The target was glutamyl-tRNA amidotransferase from the Parcubacteria group: MALYDTIRQDMTNALKQKDEFRLGVLRMLVAALQNQEIEKHAKLVKSGKEPEPLNDEEVMAVIDRETKKRKEVAMGYEQAGRPDASSQEFAEAKILQMYLPERMHGDELRFAVKALYESVPETDRLQFGKVMQKISENLRGKADMSEVSVVLRELMQAR

The starting binder was this nanobody, numbered sequentially rather than by an antibody scheme: QVQLVESGGGLVQAGGSLRLSCAASGSISNILSMGWYRQAPGKQRELVAAIVGFGLRVYADSVKGRFTISRDNAKNTVYLQMNSLKPGDTAVYYCNLDLSRSDSGYSYWGQGTQVTVSS

Here is the predicted structure of the unmutated complex.
Amino acid sequence: MALYDTIRQDMTNALKQKDEFRLGVLRMLVAALQNQEIEKHAKLVKSGKEPEPLNDEEVMAVIDRETKKRKEVAMGYEQAGRPDASSQEFAEAKILQMYLPERMHGDELRFAVKALYESVPETDRLQFGKVMQKISENLRGKADMSEVSVVLRELMQAR
Amino acid sequence: QVQLVESGGGLVQAGGSLRLSCAASGSISNILSMGWYRQAPGKQRELVAAIVGFGLRVYADSVKGRFTISRDNAKNTVYLQMNSLKPGDTAVYYCNLDLSRSDSGYSYWGQGTQVTVSS
Repeated sequence: MALYDTIRQDMTNALKQKDEFRLGVLRMLVAALQNQEIEKHAKLVKSGKEPEPLNDEEVMAVIDRETKKRKEVAMGYEQAGRPDASSQEFAEAKILQMYLPERMHGDELRFAVKALYESVPETDRLQFGKVMQKISENLRGKADMSEVSVVLRELMQAR
Repeated sequence: QVQLVESGGGLVQAGGSLRLSCAASGSISNILSMGWYRQAPGKQRELVAAIVGFGLRVYADSVKGRFTISRDNAKNTVYLQMNSLKPGDTAVYYCNLDLSRSDSGYSYWGQGTQVTVSS
């Protein structure tokens, strides 16, 4: 089932279950997706192409954007001494994150960094910048690049 | 409690193909990485290809475009399709399995299978 269809089904289920908080979050997400569809449709028509629905990658991009926005707002509330408002925004972000692929972290991240490091020729492994470029090309969007950098430095020092 | 069995090695002429397989058995939970390393005489063991996590595929630069790693989750088996083989690919190929660090970071190795590529 396409991701957009899953989101619509979950919104219907939240309505049936009277889960008002979840319903509110999913309504906002569907509205953002509808706006993105309108924008995509306009670009396709301008290019002389037929309209296409959002694919799963495009849907995930919208979800990722909405998740980051709420996390940024939540951090602002926390810095302003508004913990209740901050907690509300994080809770919304958490619902949205359930539709995104799990980000690589912990042991999985360490083994990914190790494998990518080992995939670089031995003569280049002393060059942090070259190794980091290889790792970034494979892990950007799948992992937190600051965590990746920490893991790589630890791995290179332990040699 | 984990055993790895490699198969599919052998002698092949340059330009030929081989497919390696590695079946994992025993008490297997929470696989973090499955992959292939190789060691030629007088050289250090080097990574050939690995699948990490939910499907990140990593290849050594020397084999990229010629080798393909794949996994059959139902059989806990990893495959290495090796095409356009060169004499420089001659080595013992080892299967590697890494399990979660919460299990003390267990790393398992197969016995190795010989691949020989002749001119």

Every structure and every change in binding described here was predicted by computation, and none was checked by measurement.

The first trial, V58→T in the binder's CDR2, was flagged for a large predicted loss of affinity. Valine had rested against A115 and L116 on a target helix, and the threonine variant could not be placed reliably. The two side chains are nearly the same size, so the likely problem was putting a hydroxyl against a nonpolar surface. The starting design remained the incumbent.

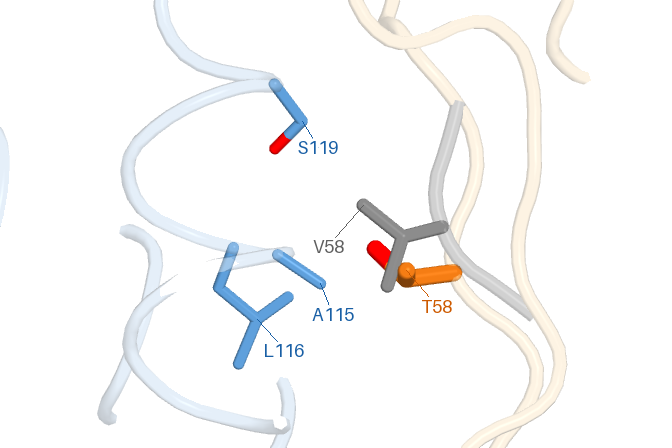
V58→T beside target A115, L116 and S119, with the old side chain gray, the new one orange and target residues blue. Only one of the repeated predictions is pictured each time, with dashes for its possible hydrogen bonds; the text counts only contacts that most of the models share.

Once L32→R in CDR1 and F54→Y in CDR2 were made, the binder was predicted to grip more loosely than the incumbent. L32 had leaned on target D107 and F111, while F54's backbone hydrogen-bonded to target E108. No dependable pose emerged for the variant, which was dropped. Arginine may have covered the F111 ring poorly despite the acids nearby, but either mutation could have been responsible.

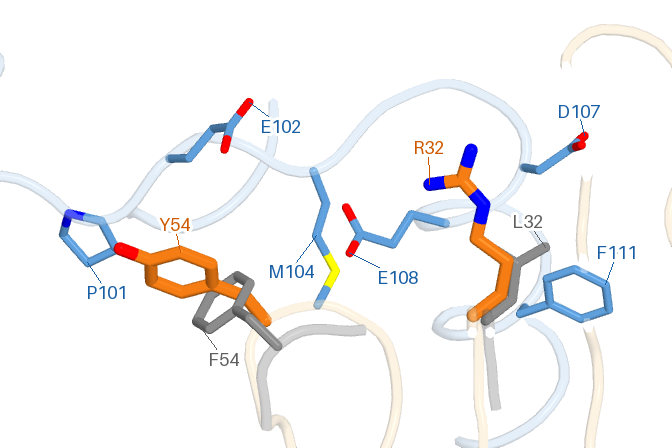
L32→R and F54→Y with target P101, E102, M104, D107, E108 and F111.

Y59→D, in CDR2, came out as affinity-preserving in the prediction. Tyrosine had only grazed target S119 and K134. The aspartate formed a backbone hydrogen bond to K134, and binder D61 gained a backbone-to-backbone bond with S119. Such bonds may do little more than replace bonds to water, and the mutation was not kept.

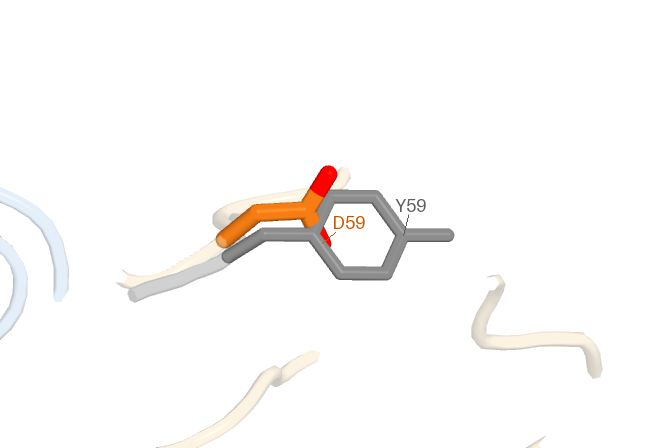
Y59→D, with no target residue near enough to be drawn.

The S100→N variant, in CDR3, was expected to bind less strongly. Serine had made only glancing contact with target D107, and with asparagine the binding mode became uncertain. So marginal a contact did not explain the loss. Serine stayed.

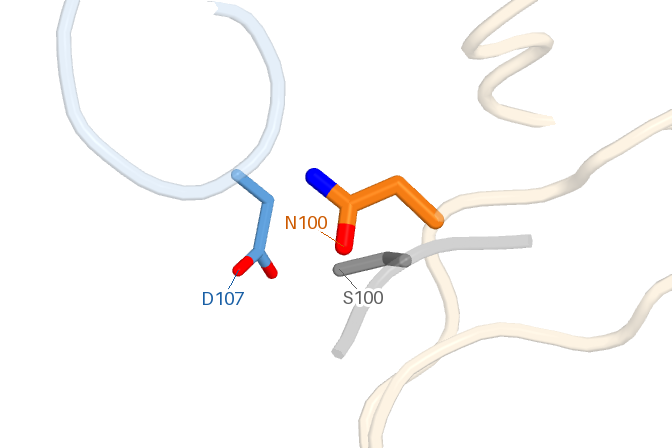
S100→N next to target D107.

The CDR2 pair F54→N and V58→L drew a flag for a steep drop in predicted affinity. With no trustworthy pose, neither the backbone bond from position 54 to target E108 nor the packing of position 58 on target A115 and L116 could be followed. Leucine is nonpolar but longer and differently branched, so shape may have mattered at 58 along with polarity. The simultaneous change at 54 left that unproven, and both were discarded.

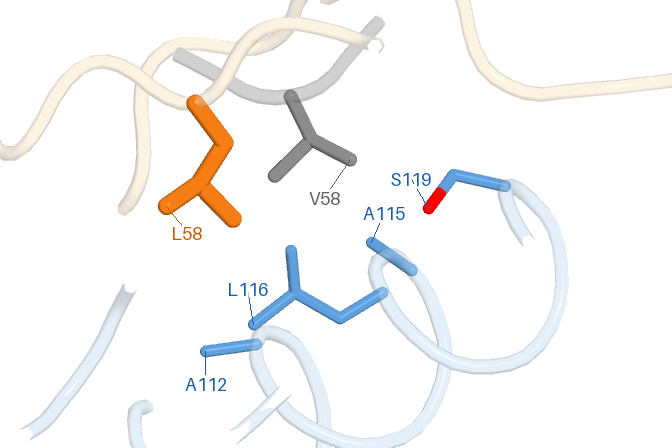
V58→L among target A112, A115, L116 and S119.

With L56→Y and Y59→H in CDR2, the modelled grip was about as tight as the incumbent's. L56 had touched target M104 and L139. Tyrosine kept those, reached target A112, L116 and K142, and hydrogen-bonded to the backbone of target N138, while H59 merely brushed target S119. Binder V52 also picked up target E108, but binder K64 came close to the like-charged target K134. That repulsion might have offset the broader packing, and neither mutation was carried forward.

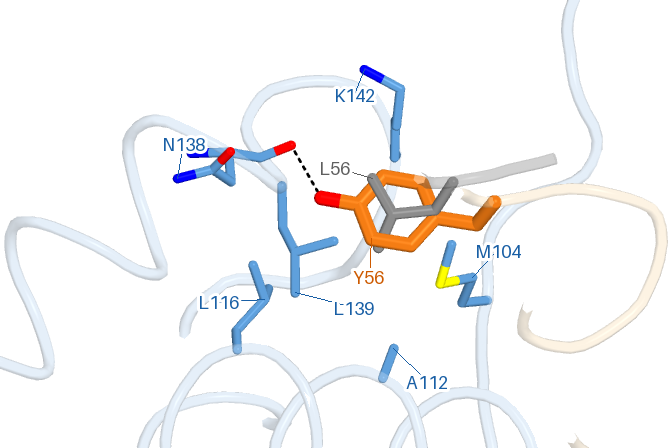
L56→Y with target M104, A112, L116, N138, L139 and K142.

R101→E, a charge reversal in CDR3, was classed as neutral for predicted affinity. Arginine had no persistent contact with the target, and glutamate only skimmed target D107. The position probably lay too far into solvent for its charge to matter much. The incumbent stood.

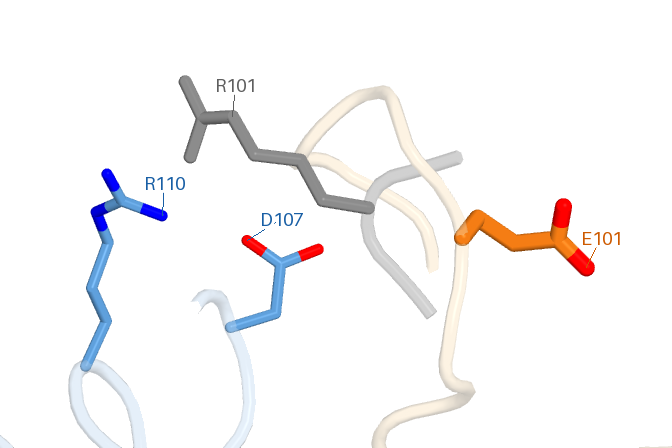
R101→E near target D107 and R110.

The D98→N variant, also in CDR3, was predicted to bind more strongly. Both side chains lay against target F111, but asparagine offered much the same shape without the charge. A carboxylate is costly to strip of water beside a hydrophobic ring, which plausibly explained the gain. Farther away, binder framework residue D61 added a backbone-to-backbone hydrogen bond with target S119 and contact with target P121. This variant became the incumbent.

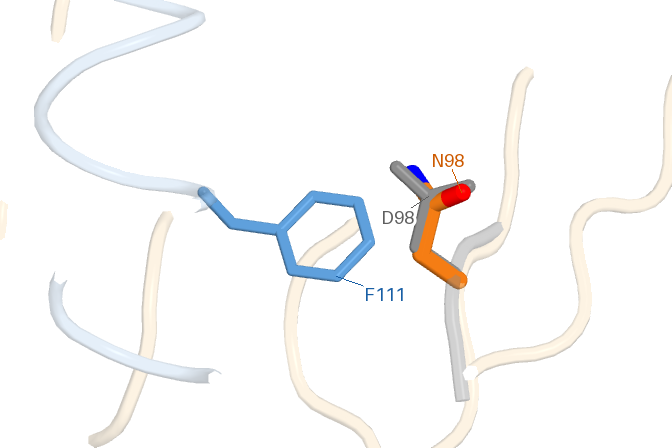
D98→N against target F111.

S100→K was flagged as making little difference to computed affinity. Lysine, like serine, scarcely reached target D107, so the opposite charges produced no salt bridge. The contacts did not reveal why this CDR3 position tolerated lysine when asparagine had fared worse. The mutation was left behind.

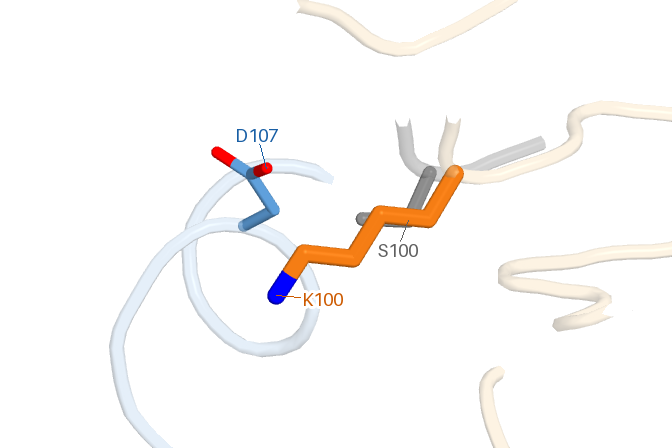
S100→K next to target D107.

Once L32→F and S100→D were introduced, the predicted hold on the target was far looser. L32 had been nestled against target D107, E108 and F111, with binder S100 at the edge of D107, and the variant had no well-defined pose. A rigid ring might have crowded the leucine's site, or aspartate might have been repelled by D107. The trial could not separate these effects, and both mutations were rejected.

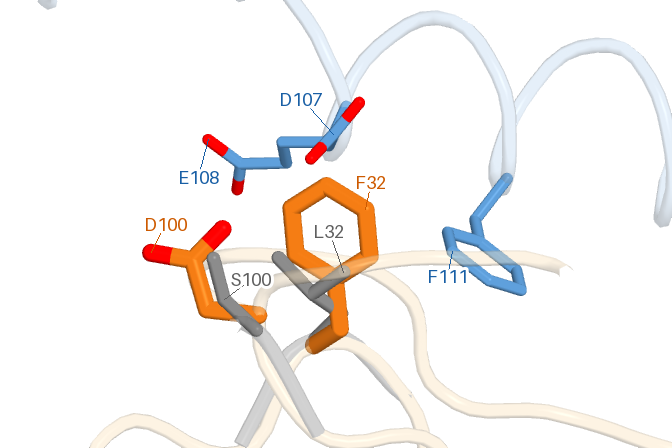
L32→F and S100→D overlaid on the earlier pose, with target D107, E108 and F111.

The combination of N30→G in CDR1 and G105→I in CDR3 was computed to be affinity-enhancing. Position 30 made no lasting target contact before or after. Position 105 had made none as glycine, but isoleucine settled onto target D107 and F111. Extra nonpolar cover for that ring was the likeliest explanation, although G30 could have helped by altering its loop. Both mutations joined N98 in the incumbent.

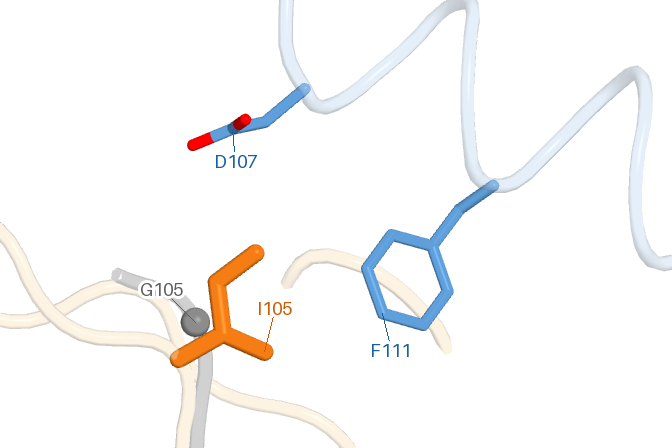
G105→I with target D107 and F111.

The G53→P variant, in CDR2, was expected to bind more tightly. Glycine had hardly met target E108, whereas proline packed against it, and neighboring binder F54 now lay along target E102, R103 and M104. In exchange, binder V52 lost target F111 and binder L56 lost target A112. Proline restricts the backbone, so it may have held the loop in a shape that suited this surface. It was carried forward.

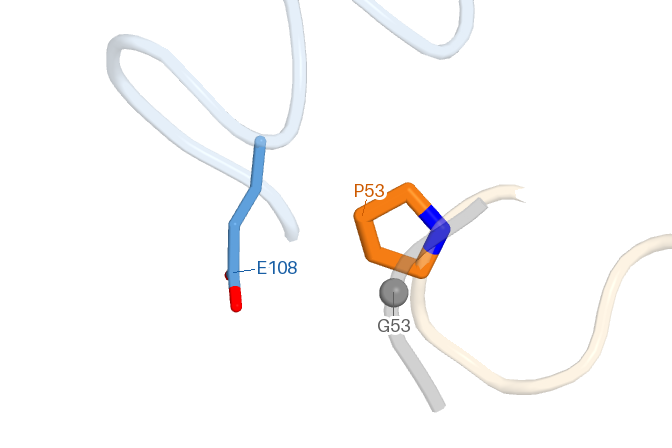
G53→P beside target E108.

S33→Q in CDR1 registered as roughly no change in predicted affinity. Serine had just reached target F111, and the longer glutamine made fuller contact with it. Any benefit may have been spent on immobilizing and partly burying a flexible polar side chain. The incumbent kept serine.

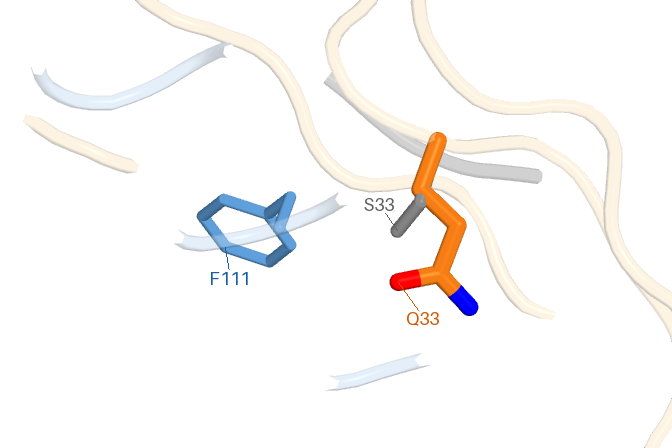
S33→Q beside target F111.

With V52→K in CDR2 and N98→A in CDR3, the binder was modelled as gripping much more loosely. V52 had sat on target A112 and N98 on target F111, and the variant could not be positioned with confidence. Lysine brought length and charge to a small nonpolar contact, while alanine removed the amide beside the ring. Either could have done the damage, and neither was kept.

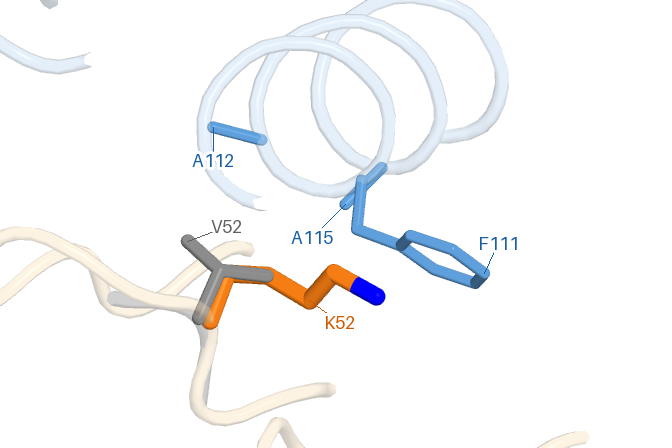
V52→K overlaid on the earlier pose, with target F111, A112 and A115.

L56→K was predicted to be strongly affinity-lowering. In the incumbent, this CDR2 leucine rested on target N138, and lysine left no reliable picture of the complex. A positive charge may have been unwelcome near target K142 and the nonpolar M104, L116 and L139, a patch that uncharged tyrosine had occupied earlier. Leucine stayed.

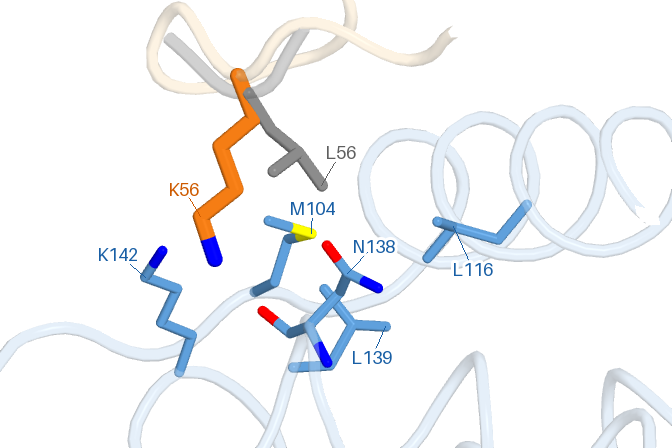
L56→K overlaid on the earlier pose, with target M104, L116, N138, L139 and K142.

The variant carrying F54→L and L56→Y was expected to bind far less strongly. Yet L54 kept the contacts with target E102, R103 and M104, and Y56 packed against target N138, L139 and K142 while hydrogen-bonding to both the backbone and side chain of N138. These contacts did not account for the loss. Y56 had been tolerated alongside H59 before P53 was present, so the stiffer loop or the pairing with L54 may have mattered. The pair was dropped.

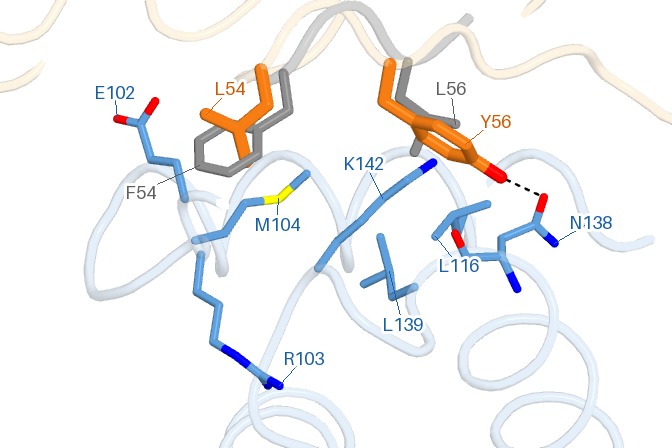
F54→L and L56→Y with target E102, R103, M104, L116, N138, L139 and K142.

F54→G was flagged as leaving predicted affinity about where it was. The ring's packing on target E102, R103 and M104 disappeared, and glycine made a backbone hydrogen bond to target K142. Either the ring had contributed little, or the new bond and backbone freedom made up for it. The incumbent was retained.

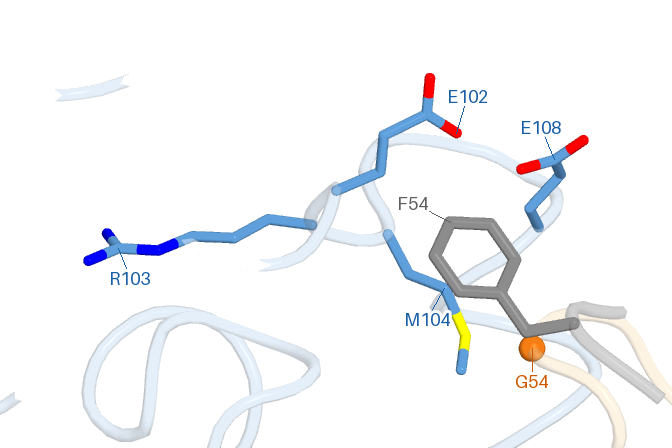
F54→G with target E102, R103, M104 and E108.

The best design overall carried N30→G, G53→P, D98→N and G105→I. It had a confidently modelled interface and was predicted to bind far better than the starting nanobody: QVQLVESGGGLVQAGGSLRLSCAASGSISGILSMGWYRQAPGKQRELVAAIVPFGLRVYADSVKGRFTISRDNAKNTVYLQMNSLKPGDTAVYYCNLNLSRSDSIYSYWGQGTQVTVSS

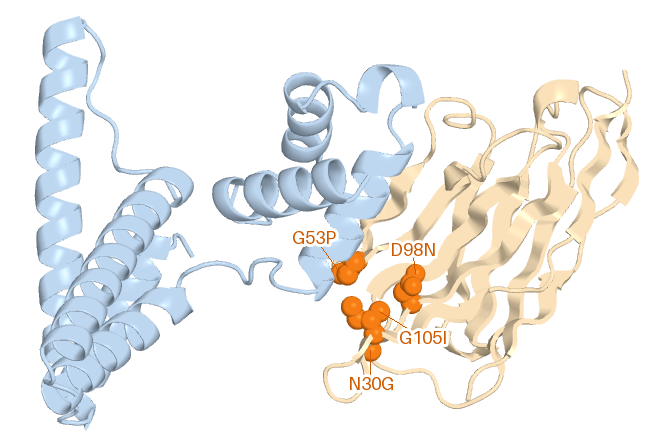
The whole final complex, with the target pale blue, the binder pale orange and the side chains that differ from the start as orange spheres.

Taken together, the predictions favored uncharged, closely fitting side chains along the target helix from D107 to S119. Target F111 was surrounded by binder L32, N98 and I105, with a neutral amide preferred over an acid at 98. Isoleucine at 105 looked useful, though it was only tested together with G30. In CDR2, the favored arrangement was proline at 53 against target E108, compact valines at 52 and 58 against target A112, A115 and L116, and leucine at 56 against target N138. Position 54 could do without its ring. The binder's framework also took part, through Y37 on target E118, L47 on target A115, E118 and S119, and a salt bridge from D61 to target K134, but those positions were never varied.

The predictions argued most directly against threonine at binder position 58, lysine at 56 and asparagine at 100. Bulkier or charged replacements at 32 and 52, leucine at 58 and alanine at 98 also looked risky, although each lost only as part of a pair. Changing the charge at 59 or 101 brought no predicted gain, and neither did the added contacts from glutamine at 33 or from the variants with tyrosine at 56. The modelled target favored a snug, largely nonpolar fit along its helix over simply touching more of its surface.